Mutating a minibinder against a Rhodanobacter DUF1643 protein

A histidine on a loop of the target, with both its ring and its backbone open to hydrogen bonding, is the most distinctive residue of this site. The target is a DUF1643 domain-containing protein from Rhodanobacter, possibly a single domain of it, and an 82-residue minibinder meets it with two helices. Every structure and binding outcome here is computed, and nothing has been measured.

Target sequence: MDRSAVLSPCGRYRYLLRRQLQQEGALTCLFIMLNPSTADAEVDDQTIRKCMKFAKAWGYDWLHVVNLFAWRATSPEDMKAAGSPIGQYNLSRIMDAVSAADLVVCAWGKDGSYLNQATQVRQSLVGTHVHYLQLNKDGSPKHPLYVKDNTRPTLWVTP

Starting binder: KKLSEEERQERREEFFEILLEGLKVAQELVPLIPSESHFNFIYKMYQKQIQQAIKLGLSPEEIEELKKELEKFLELGEEKFQ

Modelled complex:
Amino acid sequence: MDRSAVLSPCGRYRYLLRRQLQQEGALTCLFIMLNPSTADAEVDDQTIRKCMKFAKAWGYDWLHVVNLFAWRATSPEDMKAAGSPIGQYNLSRIMDAVSAADLVVCAWGKDGSYLNQATQVRQSLVGTHVHYLQLNKDGSPKHPLYVKDNTRPTLWVTP
Amino acid sequence: KKLSEEERQERREEFFEILLEGLKVAQELVPLIPSESHFNFIYKMYQKQIQQAIKLGLSPEEIEELKKELEKFLELGEEKFQ
């Protein structure tokens, strides 16, 4: 099973994480989340394990992960404390990942509003079929750790 | 380990439903697409997904329905962006 990640040369940014879930097939599930934590090419964290569980349950062969902010941090507060948390070319990397995916799930939580990043990414995705698992009261898509295991993706029709 | 034929059929049905619903909603969202380059990105993405549907083994009838909805999306974009 293939495992890889795209990091910046300095290692502070993670632009893409990939996990092969099945020996054969190319159906790809993409999660767009807030920011990467400790997971890399070799290591899974709790969030990545949960995303893999969802994608497997939905019948996908690959998990891809991108983030609103590419800066690696274990908390949103540490990510917001970074001077340049988005990362160079992160939007174009998100768009490339979306075009390569068969299902796109947004799950970045309330902190996606930081630097207006959720809005900017949503605007760039208008017309693509993106989904959420569950919405917070403010309309942001819940982080996957806070969603029941049997939840299925719902098409996100409002910009 | 390989998926059973029943599991493969379920995956094909879900793929069809997701892509079909996405194409129909994309038609409704054309007025909000900000540029021809953005539209072309979305169009190429949906073309690729129809090719994935073919590889996955969706029926000719399902593929034709997806292509019909993509053609409607293309016509709307051509009307908007000329």

Each variant is made from the baseline, the best design so far, and compared with it. Mutations are always in the binder.

The first variant is I18→V in helix 1, where the isoleucine grazes target Y60, D102, L103, H129 and H131. With this mutation, the complex is predicted to form less readily. Valine stays within reach of only target H129 and H131, which suggests that even the loose fit of the longer side chain is useful.

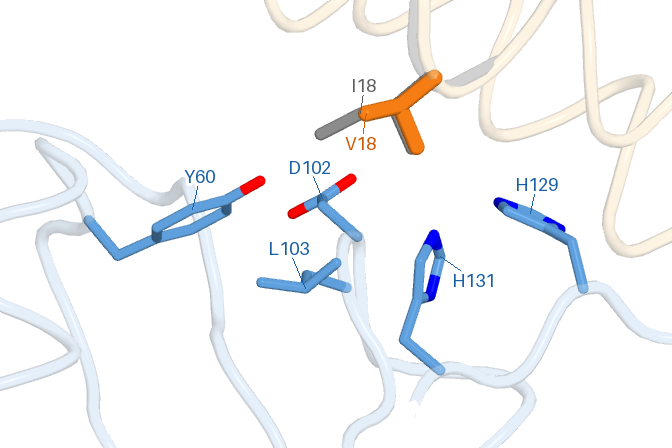
I18→V beside target Y60, D102, L103, H129 and H131, with the old side chain gray, the new one orange and target residues blue. Each close-up shows one of several predicted models, with close polar atoms joined by dashes; the description keeps to bonds found in a majority of the models.

H38→I changes a helix 2 histidine that rests against target S124 and V126 and hydrogen bonds to their backbone. Following this mutation, the binder is expected to bind far less tightly. The variant cannot be placed on the target with confidence, so its contacts are unknown. An isoleucine side chain cannot make those hydrogen bonds, which may be what anchors this end of the helix.

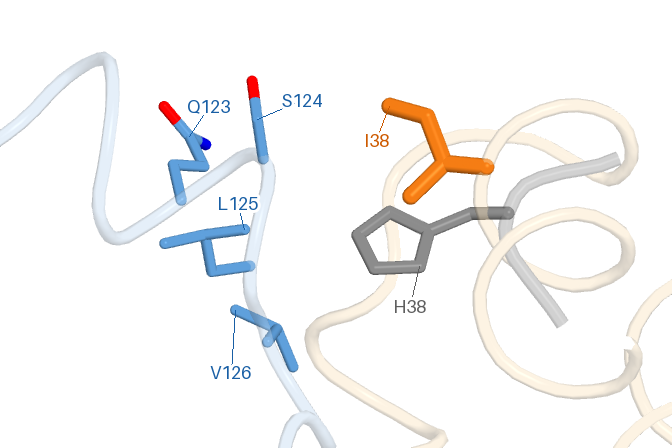
H38→I beside target Q123, S124, L125 and V126.

L32→K replaces a helix 1 leucine that lies against target P159. The mutation makes predicted binding weaker. Lysine leaves the proline and only brushes target V126, probably because a flexible, charged side chain is a poor partner for a nonpolar ring.

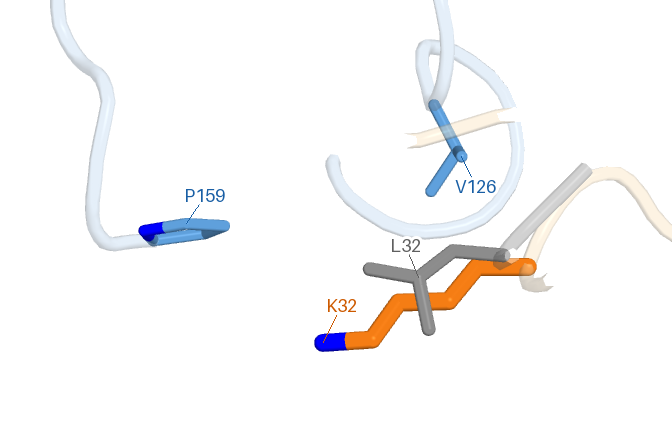
L32→K with target V126 and P159.

F15→L removes a helix 1 ring that sits against target L27 and D102. With it applied, modelled binding is about maintained. Leucine only skims those residues. Elsewhere, binder Y46 loses its hydrogen bond to the target H129 side chain and binder Q52 leaves target L27, while binder Q49 settles against H129. The ring appears dispensable, but with no gain the baseline keeps F15.

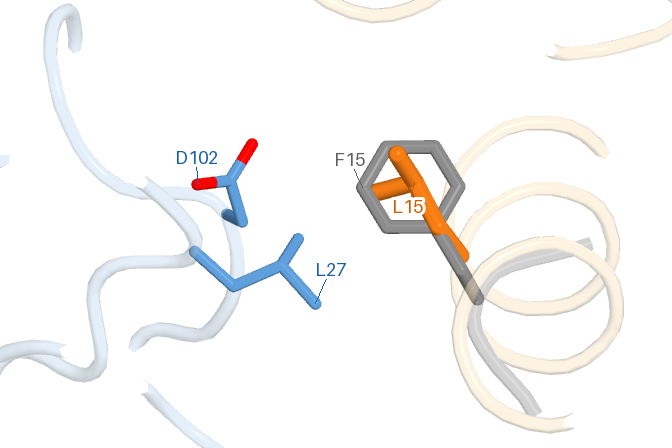
F15→L with target L27 and D102.

Y46→R alters the helix 2 tyrosine that lies against target H129, hydrogen bonding to its side chain and to the backbone of target G127 and H129. The computed outcome is a large loss of binding. Arginine keeps these contacts except the H129 backbone bond, and binder M45 gains contact with target V98 and S99. The contacts alone hardly explain so large a drop, though a rigid, neutral ring may suit this loop better than a flexible cation.

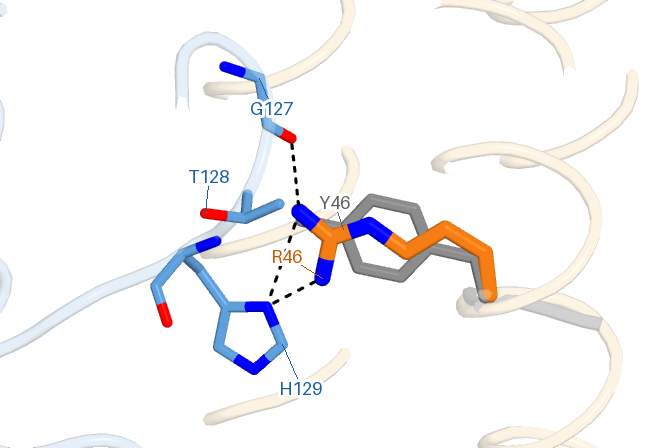
Y46→R beside target G127, T128 and H129.

E21→W puts a large aromatic group where a helix 1 glutamate leans on target L155. Judged against the baseline, it confers diminished binding in the prediction. Tryptophan also leans on L155 and finds no new partner, so the contacts leave the loss unexplained.

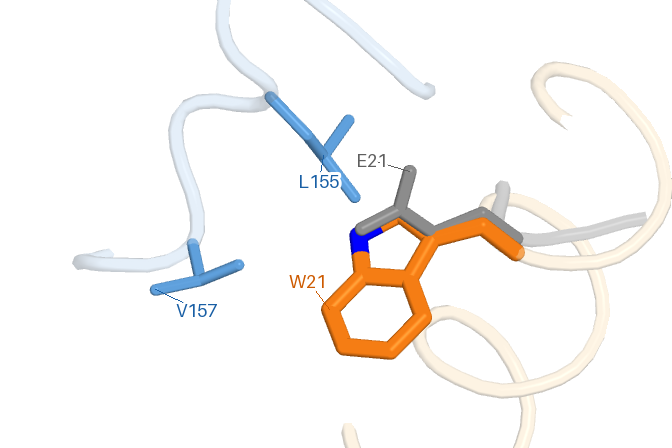
E21→W with target L155 and V157.

F41→I changes the helix 2 phenylalanine that covers M95 and S99 on a target helix. If the binder takes this mutation, its complex is expected to form less readily. Isoleucine loses M95 and scarcely reaches S99. Binder I33 gains contact with target G127, and binder K48 adds a hydrogen bond to the target A100 backbone and a salt bridge to target D102, but these apparently cannot replace the ring's reach.

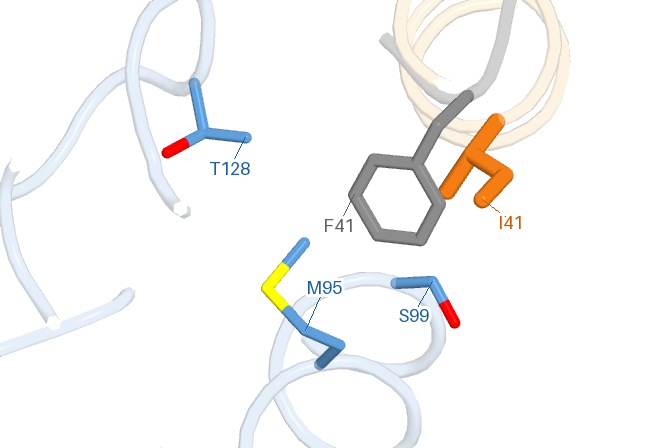
F41→I beside target M95, S99 and T128.

R11→Y replaces a helix 1 arginine that rests on target G59, hydrogen bonds to its backbone and forms a salt bridge with target D61. After this mutation, the binder is predicted to hold the target far less tightly. No reliable bound arrangement emerges. Tyrosine has no positive charge to offer the aspartate, so an electrostatic anchor is plausibly lost.

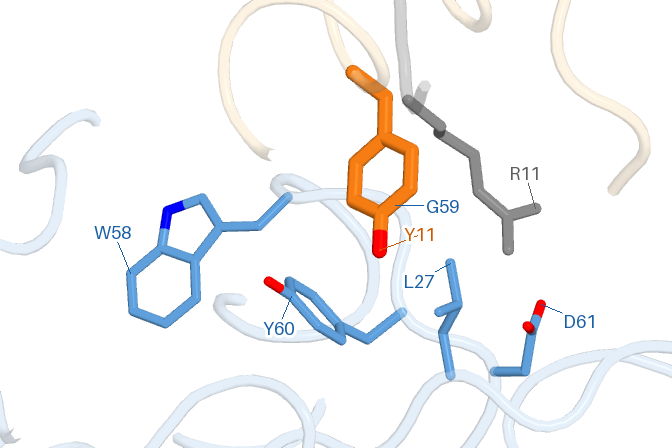
R11→Y with target L27, W58, G59, Y60 and D61.

K48→Y swaps out a helix 2 lysine that hydrogen bonds to the backbone of target S99. This makes computed binding much weaker. Tyrosine lies against target A100 without making that bond, and binder Q52 loses contact with target L27. The position seems to need a long, flexible donor that can reach the backbone.

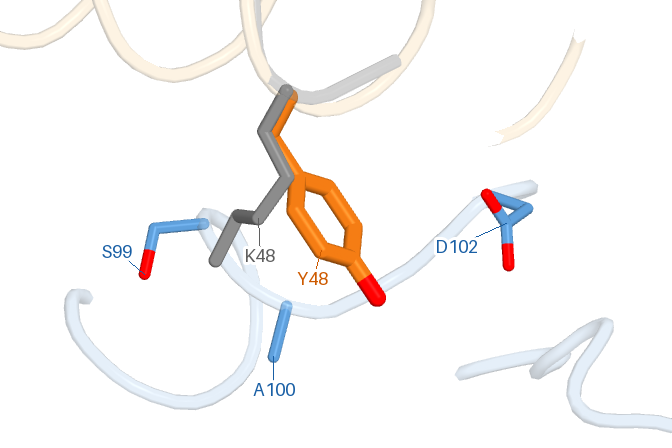
K48→Y beside target S99, A100 and D102.

I18→Q returns to the isoleucine loosely surrounded by target Y60, D102, L103, H129 and H131. With glutamine in place, predicted binding is reduced. Its contacts stay faint, with target P153 replacing D102. Binder R11 loses its salt bridge to target D61 and binder F15 leaves D102, although binder R11, F41 and Q52 gain contact with target L27, T128 and D102, respectively. Together with the valine result, this suggests that both the size and the nonpolar character of isoleucine matter.

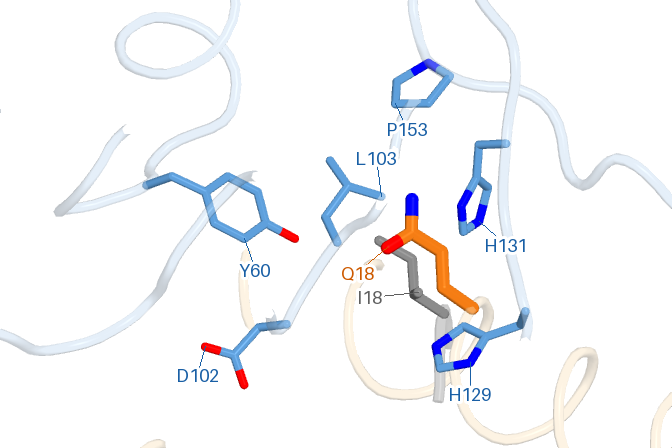
I18→Q among target Y60, D102, L103, H129, H131 and P153.

E21→V puts a small, branched side chain in place of the glutamate against target L155. The modelled result is a loss of binding. Valine still touches L155, but binder V25 no longer does. Since tryptophan also does worse here, glutamate may contribute through its charge or by favoring the helix.

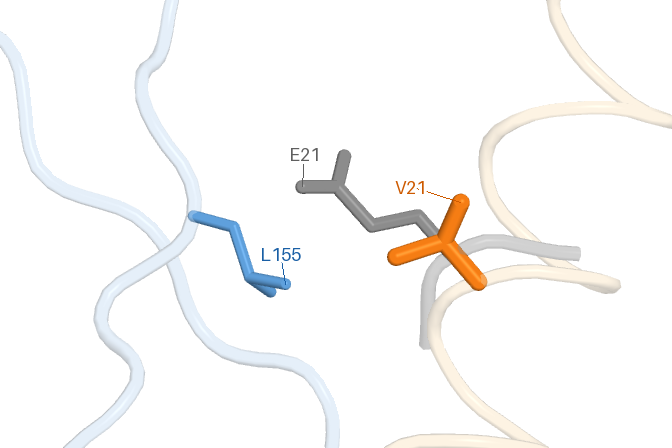
E21→V beside target L155.

M45→N changes a helix 2 methionine that rests against target T128. Compared with the baseline, still the starting design, it confers improved predicted binding. Asparagine sits against target S99 and hydrogen bonds to it. Binder Q49 also trades its hydrogen bonds to target H129 and the A101 backbone for one to target D102. A short amide probably suits the serine's hydroxyl, and the shift in Q49 may contribute. This variant becomes the baseline.

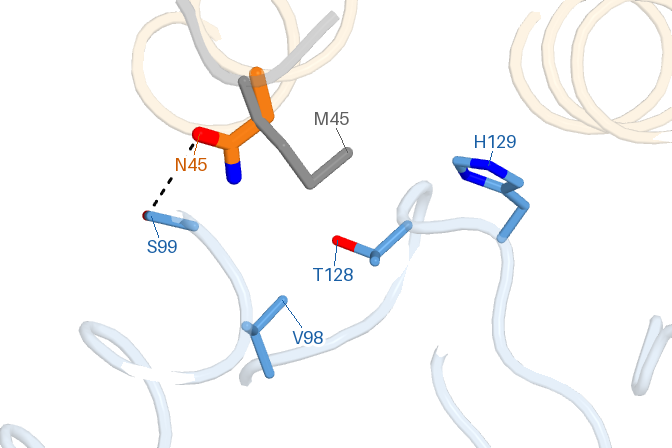
M45→N with target V98, S99, T128 and H129.

K1→S alters the binder's first residue, in a loop that makes only glancing contact with target Q22. With this mutation, the complex is predicted to form about as readily. Serine grazes Q22 in the same way, and binder R11 gains packing against target G59. The terminus is probably too peripheral to matter, and the baseline keeps K1.

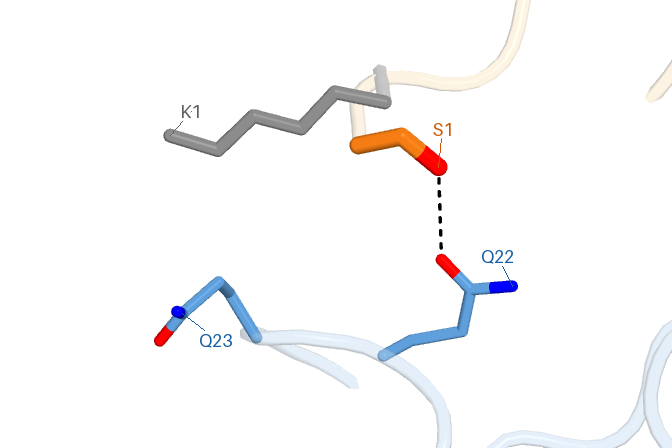
K1→S near target Q22 and Q23.

L19→Q introduces an amide where a helix 1 leucine just reaches target H129. Following the mutation, the binder is expected to bind about as tightly as the baseline. Glutamine hydrogen bonds to H129, but binder Y46 loses its bonds to the backbone of target G127 and H129. The gain and loss appear to cancel, and L19 stays.

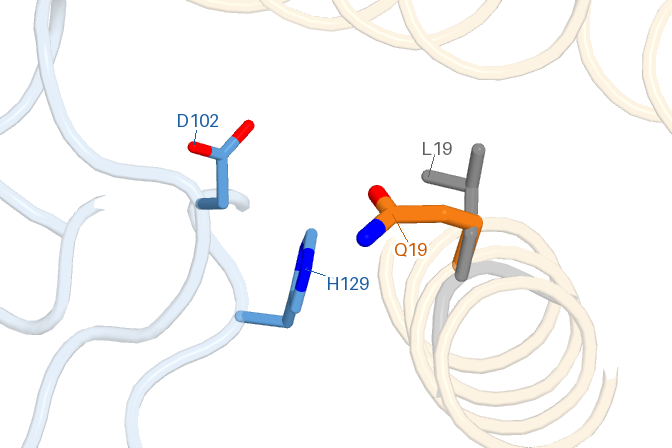
L19→Q with target D102 and H129.

I33→Y enlarges a residue in the loop between the binding helices, where isoleucine lightly touches target V126. It makes predicted binding far weaker. The variant has no trustworthy placement on the target, so contacts cannot explain the result. The ring might crowd the target's loop or disturb the binder's own turn.

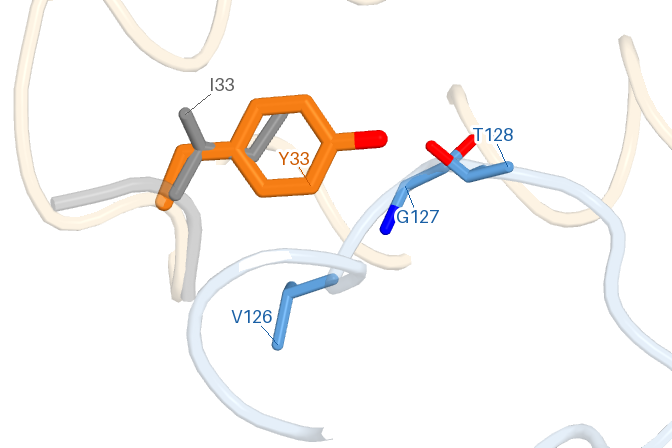
I33→Y laid onto the earlier design's pose, beside target V126, G127 and T128.

V25→L lengthens a helix 1 valine that, in the current baseline, lies against target L155 and V157. With it applied, modelled binding is enhanced. Leucine has the same partners, so the likely explanation is that it fills this nonpolar patch more completely. The mutation joins N45 in the baseline.

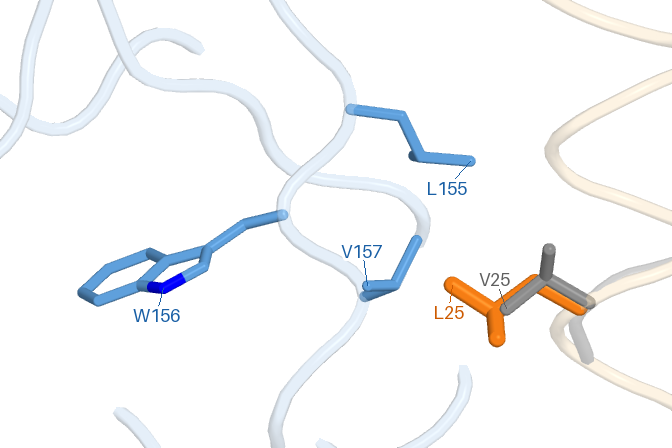
V25→L beside target L155, W156 and V157.

K48→R changes the lysine that hydrogen bonds to the target S99 backbone. The computed outcome is no real change in binding. Arginine keeps that bond, adds one to the target A101 backbone, lies against target A100 and forms a salt bridge with target D102, while binder L29 gains contact with target G127. Unlike tyrosine, it preserves a long, positive donor, which may be all the position needs. The extra contacts bring no clear benefit, and K48 stays.

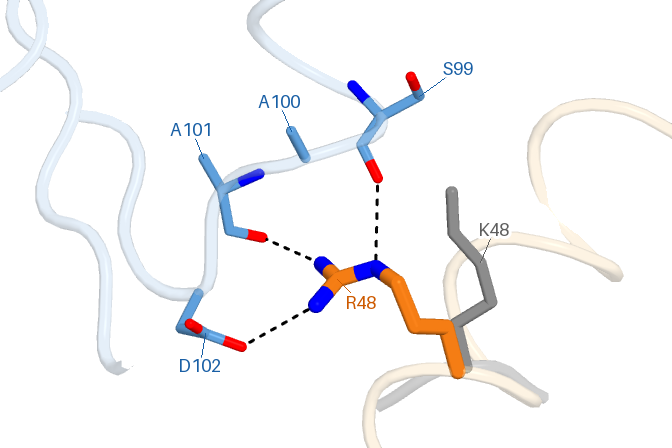
K48→R with target S99, A100, A101 and D102.

The best design overall carries M45→N and V25→L. It is predicted to bind far better than the starting binder, and its interface is modelled with confidence.

Final binder: KKLSEEERQERREEFFEILLEGLKLAQELVPLIPSESHFNFIYKNYQKQIQQAIKLGLSPEEIEELKKELEKFLELGEEKFQ

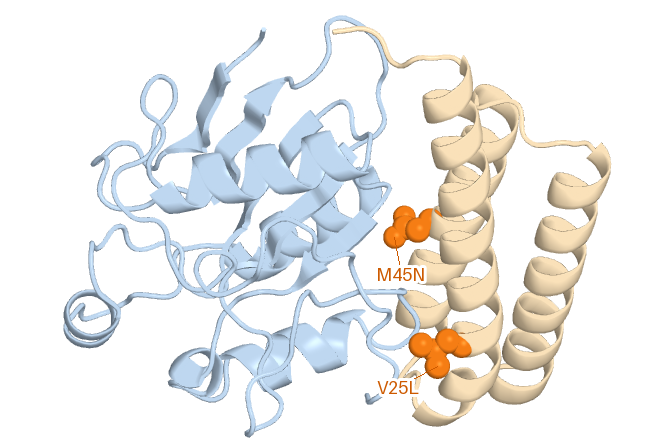
The whole final complex, with the target pale blue, the binder pale orange and the changed side chains, L25 and N45, as orange spheres.

Against this target, the predictions favor polar anchors that reach exposed backbone. These are binder R11 at target G59 and the neighboring D61 side chain, binder H38 at target S124 and V126, and binder Y46 at target G127 and H129. Binder position 48 takes lysine or arginine to reach the target S99 backbone, while asparagine does better than methionine at position 45, where it meets that serine's side chain.

Around these anchors, the predictions favor nonpolar binder side chains with enough reach: leucine at 25 for target L155 and V157, leucine at 32 for target P159, phenylalanine at 41 for target M95 and S99, and isoleucine at 18. Binder positions 1, 15 and 19 tolerate the mutations tried. The predictions argue against changing an anchor's chemistry, shrinking binder I18 or F41, putting a polar side chain at 18 or 32, making binder E21 hydrophobic, or placing a bulky ring at loop position 33.